# A nanobody against a gamma-glutamyl-gamma-aminobutyrate hydrolase family protein

The target is a gamma-glutamyl-gamma-aminobutyrate hydrolase family protein from a Planctomycetota bacterium.

Target sequence: MKPRIGITSNLTVLDGRLRAHLAAAYLDAVAAAGGTPIILAPPPDPADAPAALDAVAALIPSGGADVDPQLWGEAPHPKTSILDPRRQRWDLRLIAEADARRMPVLGICLGCQEMAVARGGRLIQHVPDEPGARPHHGGDAHPRITHPVAIERGSLLARIVGAENLDVNSSHHQAAREPGRSMCVVARSPDGIIEAIEDPSPGRFFLGVQWHPEDIADQLRHRALFEALVRAAAGTRT

Starting nanobody, numbered sequentially along the chain: QVQLQESGGGLVQPGGSLRLSCAASGTIGSIDFMGWYRQAPGKERELVASILSNGITRYAESVEGRFTISRDNVKNTLYLQMNSLKPEDTAMYYCRDLLENSWGQGTQVTVSS

Folding the sequences together gives this model.
Amino acid sequence: MKPRIGITSNLTVLDGRLRAHLAAAYLDAVAAAGGTPIILAPPPDPADAPAALDAVAALIPSGGADVDPQLWGEAPHPKTSILDPRRQRWDLRLIAEADARRMPVLGICLGCQEMAVARGGRLIQHVPDEPGARPHHGGDAHPRITHPVAIERGSLLARIVGAENLDVNSSHHQAAREPGRSMCVVARSPDGIIEAIEDPSPGRFFLGVQWHPEDIADQLRHRALFEALVRAAAGTRT
Amino acid sequence: QVQLQESGGGLVQPGGSLRLSCAASGTIGSIDFMGWYRQAPGKERELVASILSNGITRYAESVEGRFTISRDNVKNTLYLQMNSLKPEDTAMYYCRDLLENSWGQGTQVTVSS
């Protein structure tokens, strides 16, 4: 049986209604990698997080808006657009519970940032304010841009993608400033912005990437992220 | 909605200790992302300690090493153990859910020689 891969969803107002939704690219990337995608939409009560994780063998915290900076003691930057509290509490509960179980986790974009915060890290609230910052998103007409990242030799990320340099698609205005307790920075853009973090503990699959591999999973090295997660999930048997 | 009730404040001499409690009622498990704040007369409220769902804590530099935040999920209660108290720790202390705008009424801590 294919391992079940949990993917967190957005919760935003669309067409005047609060909707749980998720870009299909996440589902497609997981299915192509040999997993069964399961959407873990945020319920009213986050106490359901352990039961939700009982249904899956791995977790993908997905993209979205911004984490509340009060979690690391900062006031919101004017450009910060804070997540719906229901989604934010759900994501962080799921990540914490998955981490306690040593469940494989691949955080994507917001999910990478949430993994840092869950481990006690901090975020850059608006990357354009950083000295020497380069664009990490396009304008409204072309929201994604491509830029390289340098990947740390010997990291789990380097072993998965088979390279120490990789071109990535980028669409974010925030990023990790501190990766969190027992986390290592394993990729950076040329302007020094953190693009990937991981727990370096042997055998641990706890990896966050700041780009959107789900949108370029037709490329072998980006597909490899989902394939590695699915392989790790199969090893944990659920 | 979560209701928060602080207790354990009082008058103490410099170098003394106090343990604050924050009883949360309402939604079970709602103390996942909690903080202790303090407000001295004429100053803004400041975060002094926080605790995340997985037990990771953060402290203001002025209290690190002296204060310890902890939580009992069975009792739905947040604690702040305050050791080696100084006059500058004199303030009204509040507990708060970091992800919601919920405040307790506060408990006064007064450190005087």

All structures and binding outcomes here are computed predictions, and none comes from an experiment.

## CDR2 beside target W72 and G120

The first candidate makes two swaps in the binder, R58→K and L98→P, and is predicted to weaken binding greatly. In the starting design, R58 in CDR2 lies against target W72 and R122, despite sharing the latter's positive charge, and hydrogen bonds to the backbone of target G120. L98 in CDR3 rests on target L71.

The variant cannot be placed reliably on the target, so any explanation is an inference from the old contacts. Lysine keeps the charge but lacks arginine's flat guanidinium group, while proline restricts the backbone and could reshape CDR3. Either could be responsible. The starting design remains the parent sequence, the best so far and the one on which new swaps are made.

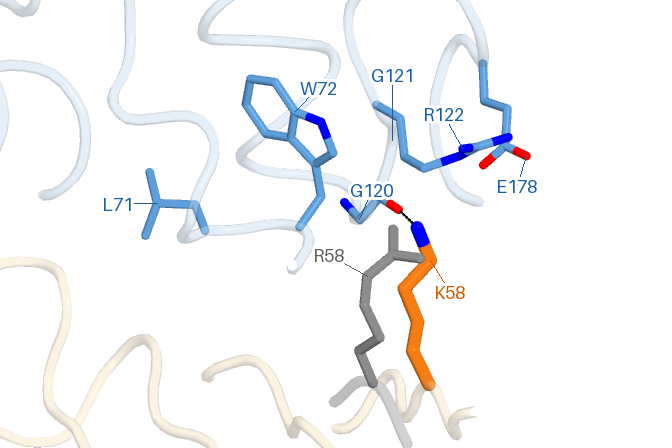
Binder R58→K is shown near target W72, G120 and R122, with the old side chain gray, the new one orange and target residues blue. Each close-up shows one of several predicted models, with close polar atoms joined by dashes; the text goes by what most predictions agree on, which may be fewer bonds.

Combining I28→V, D32→S and R58→Y is predicted to be very harmful. Binder I28 has no steady partner, but D32 forms a salt bridge with target R93, which neutral serine cannot replace. Tyrosine at 58 might lie against target W72 yet miss the hydrogen bond to G120. No dependable complex emerges to separate these possibilities, and the swaps are dropped.

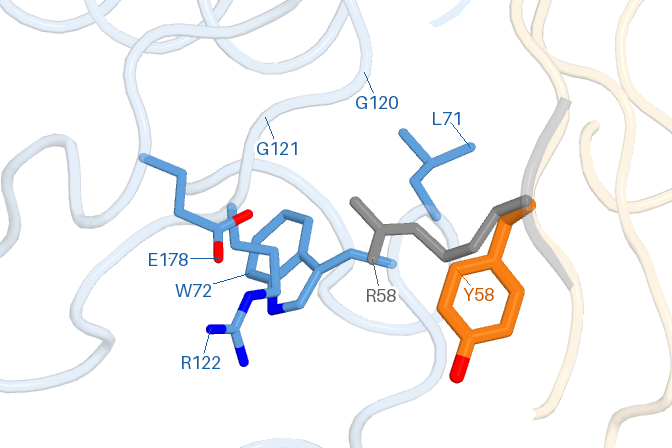
Binder R58→Y is overlaid on the parent's pose beside target W72, G120 and R122.

## The target helix around R89, L92 and R93

The single swap L99→R is predicted to impair binding severely. Binder L99 nestles against target L71, Q88 and R89, whereas the arginine variant has no convincing position on the target. Exchanging a hydrophobic side chain for a positive one probably spoils that packing and repels target R89. Leucine stays.

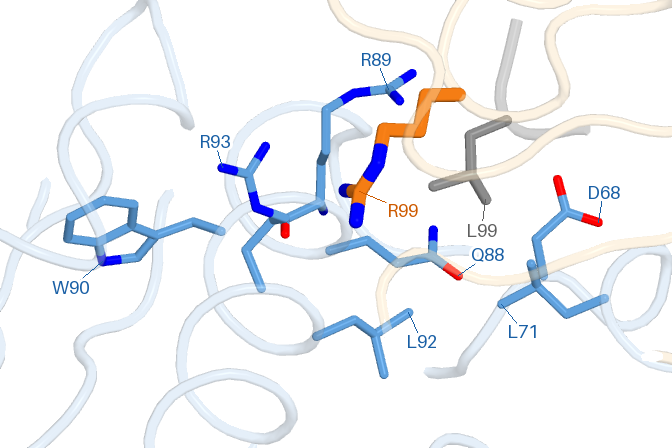
Binder L99→R is laid onto the parent's pose among target L71, Q88, R89 and L92.

For D32→W with L52→Y, the prediction is much weaker binding. Tryptophan removes the charge that pairs binder position 32 with target R93, and tyrosine brings a larger ring to where binder L52 meets target A118. A lost salt bridge and crowding are both plausible, but the new complex is too uncertain to show either. The parent sequence is unchanged.

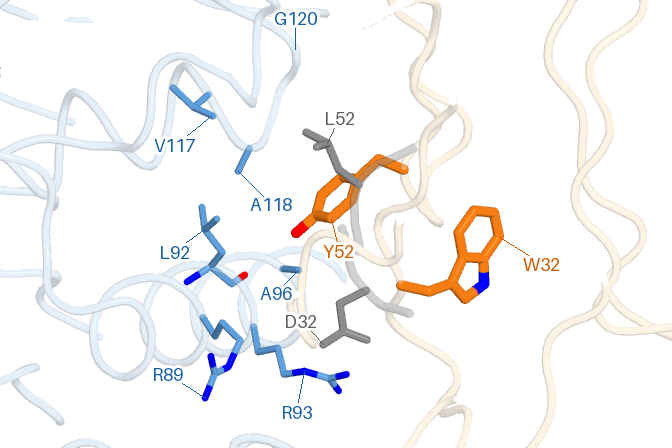
Binder L52→Y and D32→W appear with target R89, R93, A96 and A118.

A candidate carrying I28→Y and L99→I is predicted to strengthen binding greatly. Where binder I28 makes no lasting contact, Y28 reaches P44 and D45 in a target loop. Binder I99 keeps the leucine's contact with target R89 but trades L71 and Q88 for P85, and binder D32 now also leans on target R89.

The long aromatic side chain may help by widening the interface, and isoleucine, which branches nearer the backbone than leucine, may fit the helix better. The credit cannot be divided between them. Both enter the parent sequence.

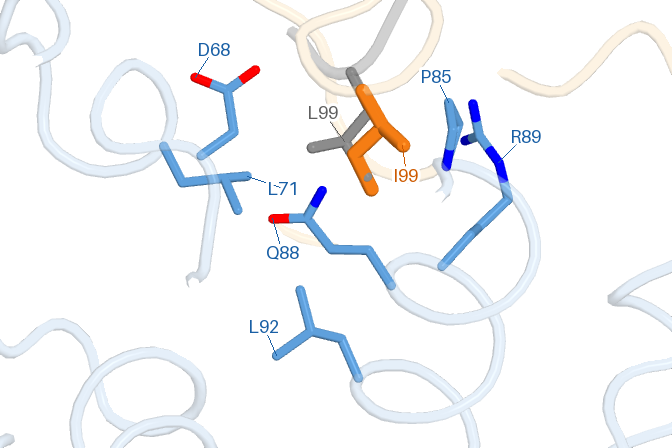
Binder L99→I is shown with target L71, P85, Q88 and R89.

Together, F33→L and I56→N are predicted to be highly harmful. The ring of binder F33 sits among target L71, R89, L92 and R93, and binder I56 lies along target R119 and R181. Arginine has a hydrocarbon stem, so it can offer a packing surface to such nonpolar residues. Both swaps reduce the hydrophobic surface the binder presents, which may be why no clear binding mode is found. Neither is kept.

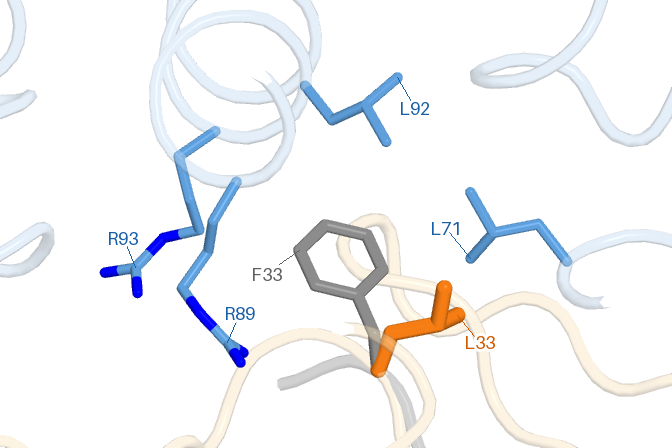
Binder F33→L is superimposed on the parent's pose with target L71, R89, L92 and R93.

Pairing G29→S with the reversal I99→L is predicted to weaken binding. Neither glycine nor serine at binder position 29 touches the target steadily. Leucine at 99 returns to target L71, Q88 and R89 and gives up P85. That fits a preference for isoleucine, although losing glycine's backbone flexibility could also strain CDR1. The parent sequence keeps G29 and I99.

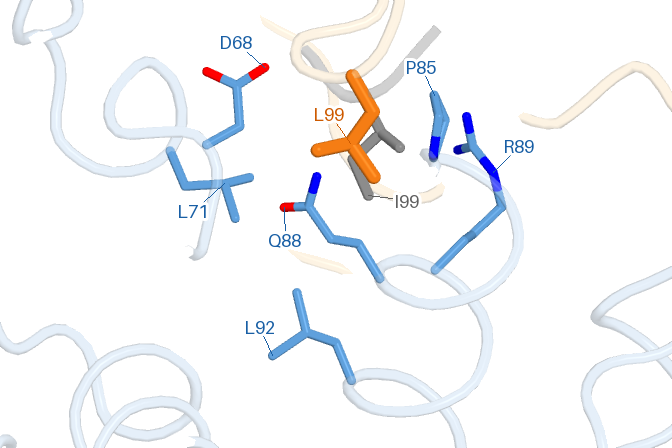
Binder I99→L is drawn beside target L71, P85, Q88 and R89.

## The polar side chains of target Q70, R89 and R93

On its own, D97→F is predicted to impair binding sharply. Binder D97 forms a salt bridge with target R89, and with phenylalanine there the model no longer settles on an arrangement. This result belongs to position 97 alone, and the likeliest reading is that R89 needs the negative partner, though the ring's bulk may also disturb CDR3. Aspartate stays.

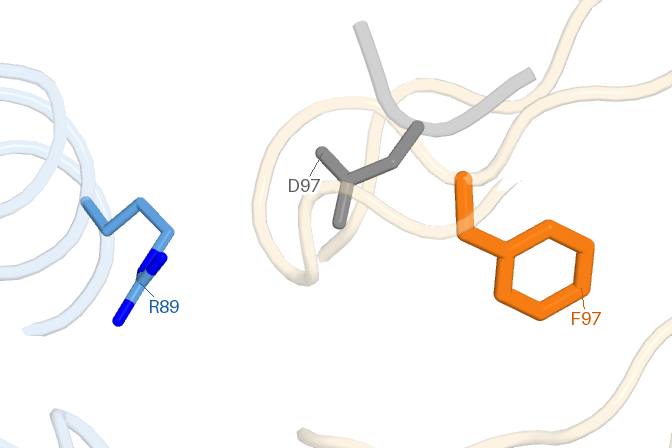
Binder D97→F is shown next to target R89.

The swaps Y28→I, R58→I and I99→F are predicted to weaken binding by a wide margin. The first removes the ring that reaches target P44 and D45, the second removes the side chain that hydrogen bonds to target G120, and the third enlarges the residue against target P85 and R89. With no trustworthy structure for the variant, their shares of the damage are unknown. All are discarded.

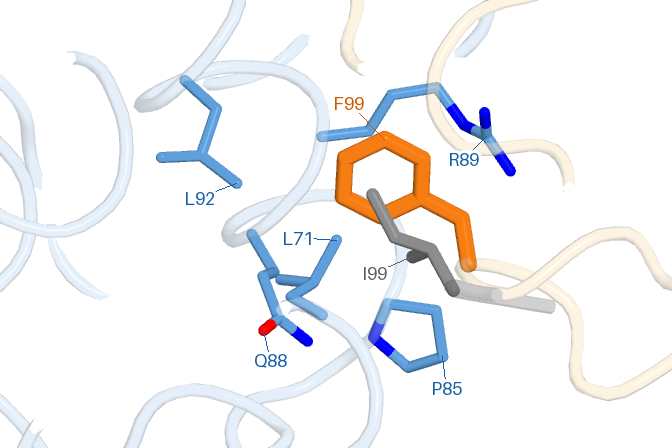
Binder I99→F is placed on the parent's pose near target L71, P85, Q88 and R89.

Making F33→D and E100→W at once is predicted to be very harmful. Aspartate puts a charge where the ring of binder F33 covers target L71 and L92, and tryptophan cannot keep the salt bridge from binder E100 to target R89. The resulting pose is uncertain. Although the net charge is unchanged, the location of the acid and the ring seems to matter, and the parent sequence stands.

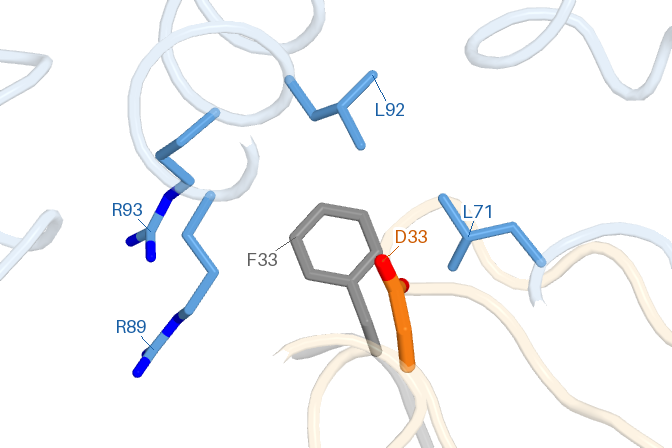
Binder F33→D appears among target L71, R89, L92 and R93.

With S30→Q, R96→H and D97→Q, binding is predicted to be greatly impaired. In the parent, binder S30 only grazes target R89 and R93, binder R96 hydrogen bonds to target Q70, and binder D97 pairs with target R89. The variant's contacts cannot be read reliably. Histidine may be too short to reach Q70, and neutralizing position 97 is suspect given D97→F. This candidate is set aside.

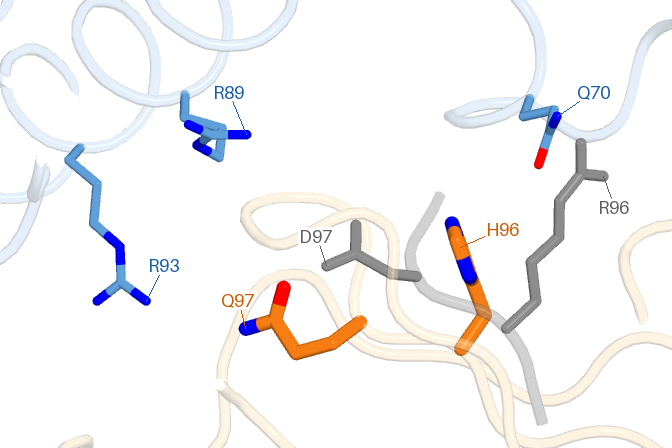
Binder R96→H and D97→Q are shown with target Q70, R89 and R93.

With S30→Q, S53→L and R96→K, binding is predicted to improve. Both binder serines merely brush the target helix. In their place, Q30 lies against target R93 and makes a backbone hydrogen bond to it, and L53 covers target R93 and A96. Binder K96 preserves the hydrogen bond to target Q70.

The binder's CDR1 contacts also shift. T27 gains a backbone hydrogen bond to target R93, Y28 leaves target P44 and picks up P46 and R89, and F33 loses touch with target R89 and R93. Longer side chains plausibly fill space the serines leave open, though no swap is isolated. Since S30→Q is also in the previous candidate, that loss more likely comes from position 96 or 97. This candidate becomes the parent sequence.

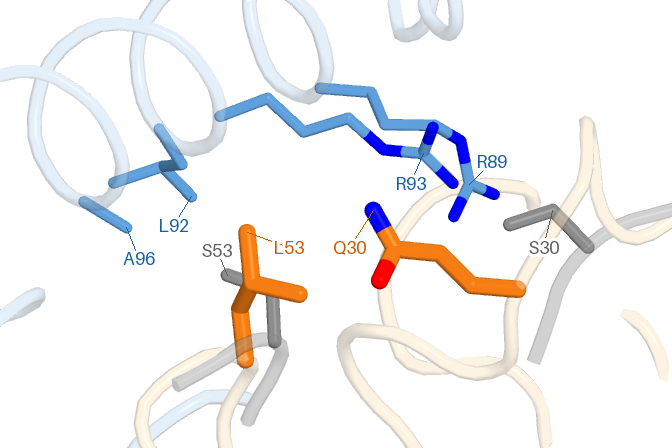
Binder S53→L and S30→Q are drawn with target R89, L92, R93 and A96.

## Around target Q70, L71 and W72

Changing CDR3 with D97→L, L98→I and I99→F is predicted to weaken binding heavily. Binder L97 loses the salt bridge to target R89 and finds no other steady partner. I98 still touches target Q70 and L71 but lacks the leucine's backbone hydrogen bond to Q70. Binder I99 by now meets target L71, P85, Q88 and R89, and phenylalanine there gives up P85 while adding D68 and L92.

Farther away, binder T27 and Y28 lose their backbone hydrogen bonds to target R93, and Y28 parts from target P46. The ring's wider packing apparently cannot make up for the lost polar contacts. None of these swaps is carried forward.

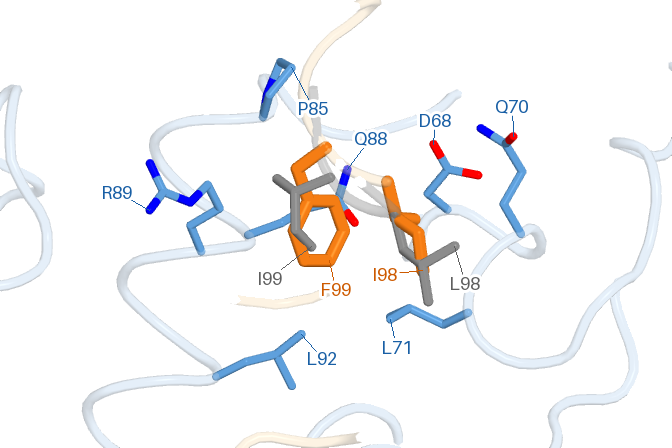
Binder I99→F and L98→I appear with target D68, Q70, L71, P85 and R89.

The lone swap S50→I is predicted to be helpful. Binder S50 hardly reaches target L71, whereas isoleucine sits against target W72, probably filling a gap beside the ring with nonpolar surface. Binder F33 regains target R89, and binder N54 moves its hydrogen bond from the backbone of target A118 to that of A96, against which it also rests. I50 joins the parent sequence.

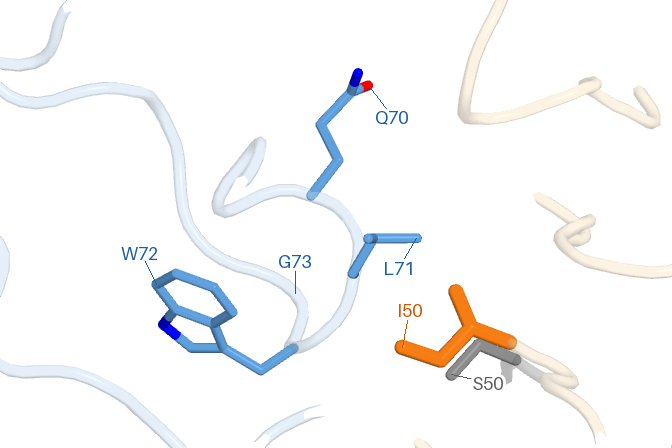
Binder S50→I is shown beside target Q70, L71, W72 and G73.

A candidate with only N101→F is predicted to impair binding drastically. Binder N101 hydrogen bonds to target Q70, a natural partner for its amide group. A phenylalanine side chain cannot form such a bond and needs more room, and either difference could explain why the variant has no well-defined placement. Asparagine is retained.

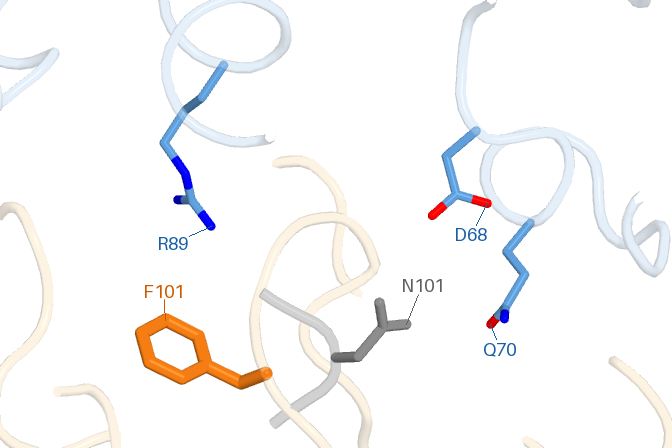
Binder N101→F is drawn with target D68, Q70 and R89.

## The interface as a whole

The best design overall carries I28→Y, S30→Q, S50→I, S53→L, R96→K and L99→I. It is predicted to bind far better than the starting nanobody, and its interface is modelled with confidence.

Final sequence: QVQLQESGGGLVQPGGSLRLSCAASGTYGQIDFMGWYRQAPGKERELVAIILLNGITRYAESVEGRFTISRDNVKNTLYLQMNSLKPEDTAMYYCKDLIENSWGQGTQVTVSS

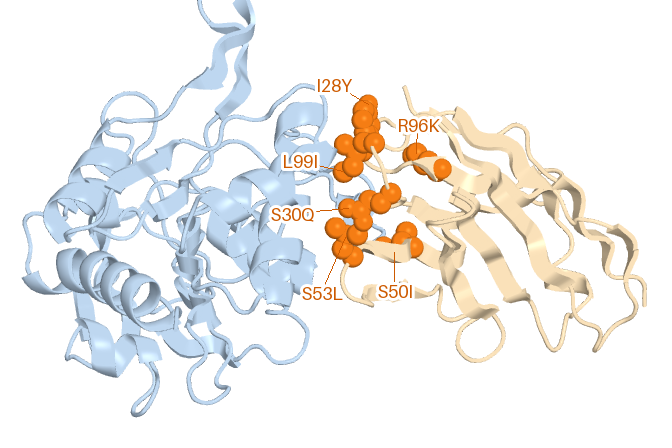
The whole final complex is shown with the target pale blue, the binder pale orange and the side chains that differ from the start as orange spheres.

The predictions favor a binder that meets target R89 and R93 with acids, here D32, D97 and E100, with the most direct evidence at position 97. Beside these, they favor hydrophobic cover for target L71 and the nearby helix, supplied by binder F33, L98 and I99. Target Q70 is suited by hydrogen-bonding partners, namely binder K96 and N101. In CDR2, the favored design keeps nonpolar I56 against target R119 and R181, and R58 against target W72 and the G120 backbone, although neither is tested alone.

The predicted gains accompany larger side chains at binder positions that start with little or no contact. Isoleucine at 50 helps by itself, while tyrosine at 28, glutamine at 30 and leucine at 53 appear in helpful combinations.

The predictions argue most clearly against arginine at 99 and against phenylalanine in place of polar D97 or N101. Less directly, they discourage removing the other acids, shrinking or charging F33, and replacing R58. Added bulk is favored where it fills a gap and leaves the binder's salt bridges and its hydrogen bonds to target Q70 in place.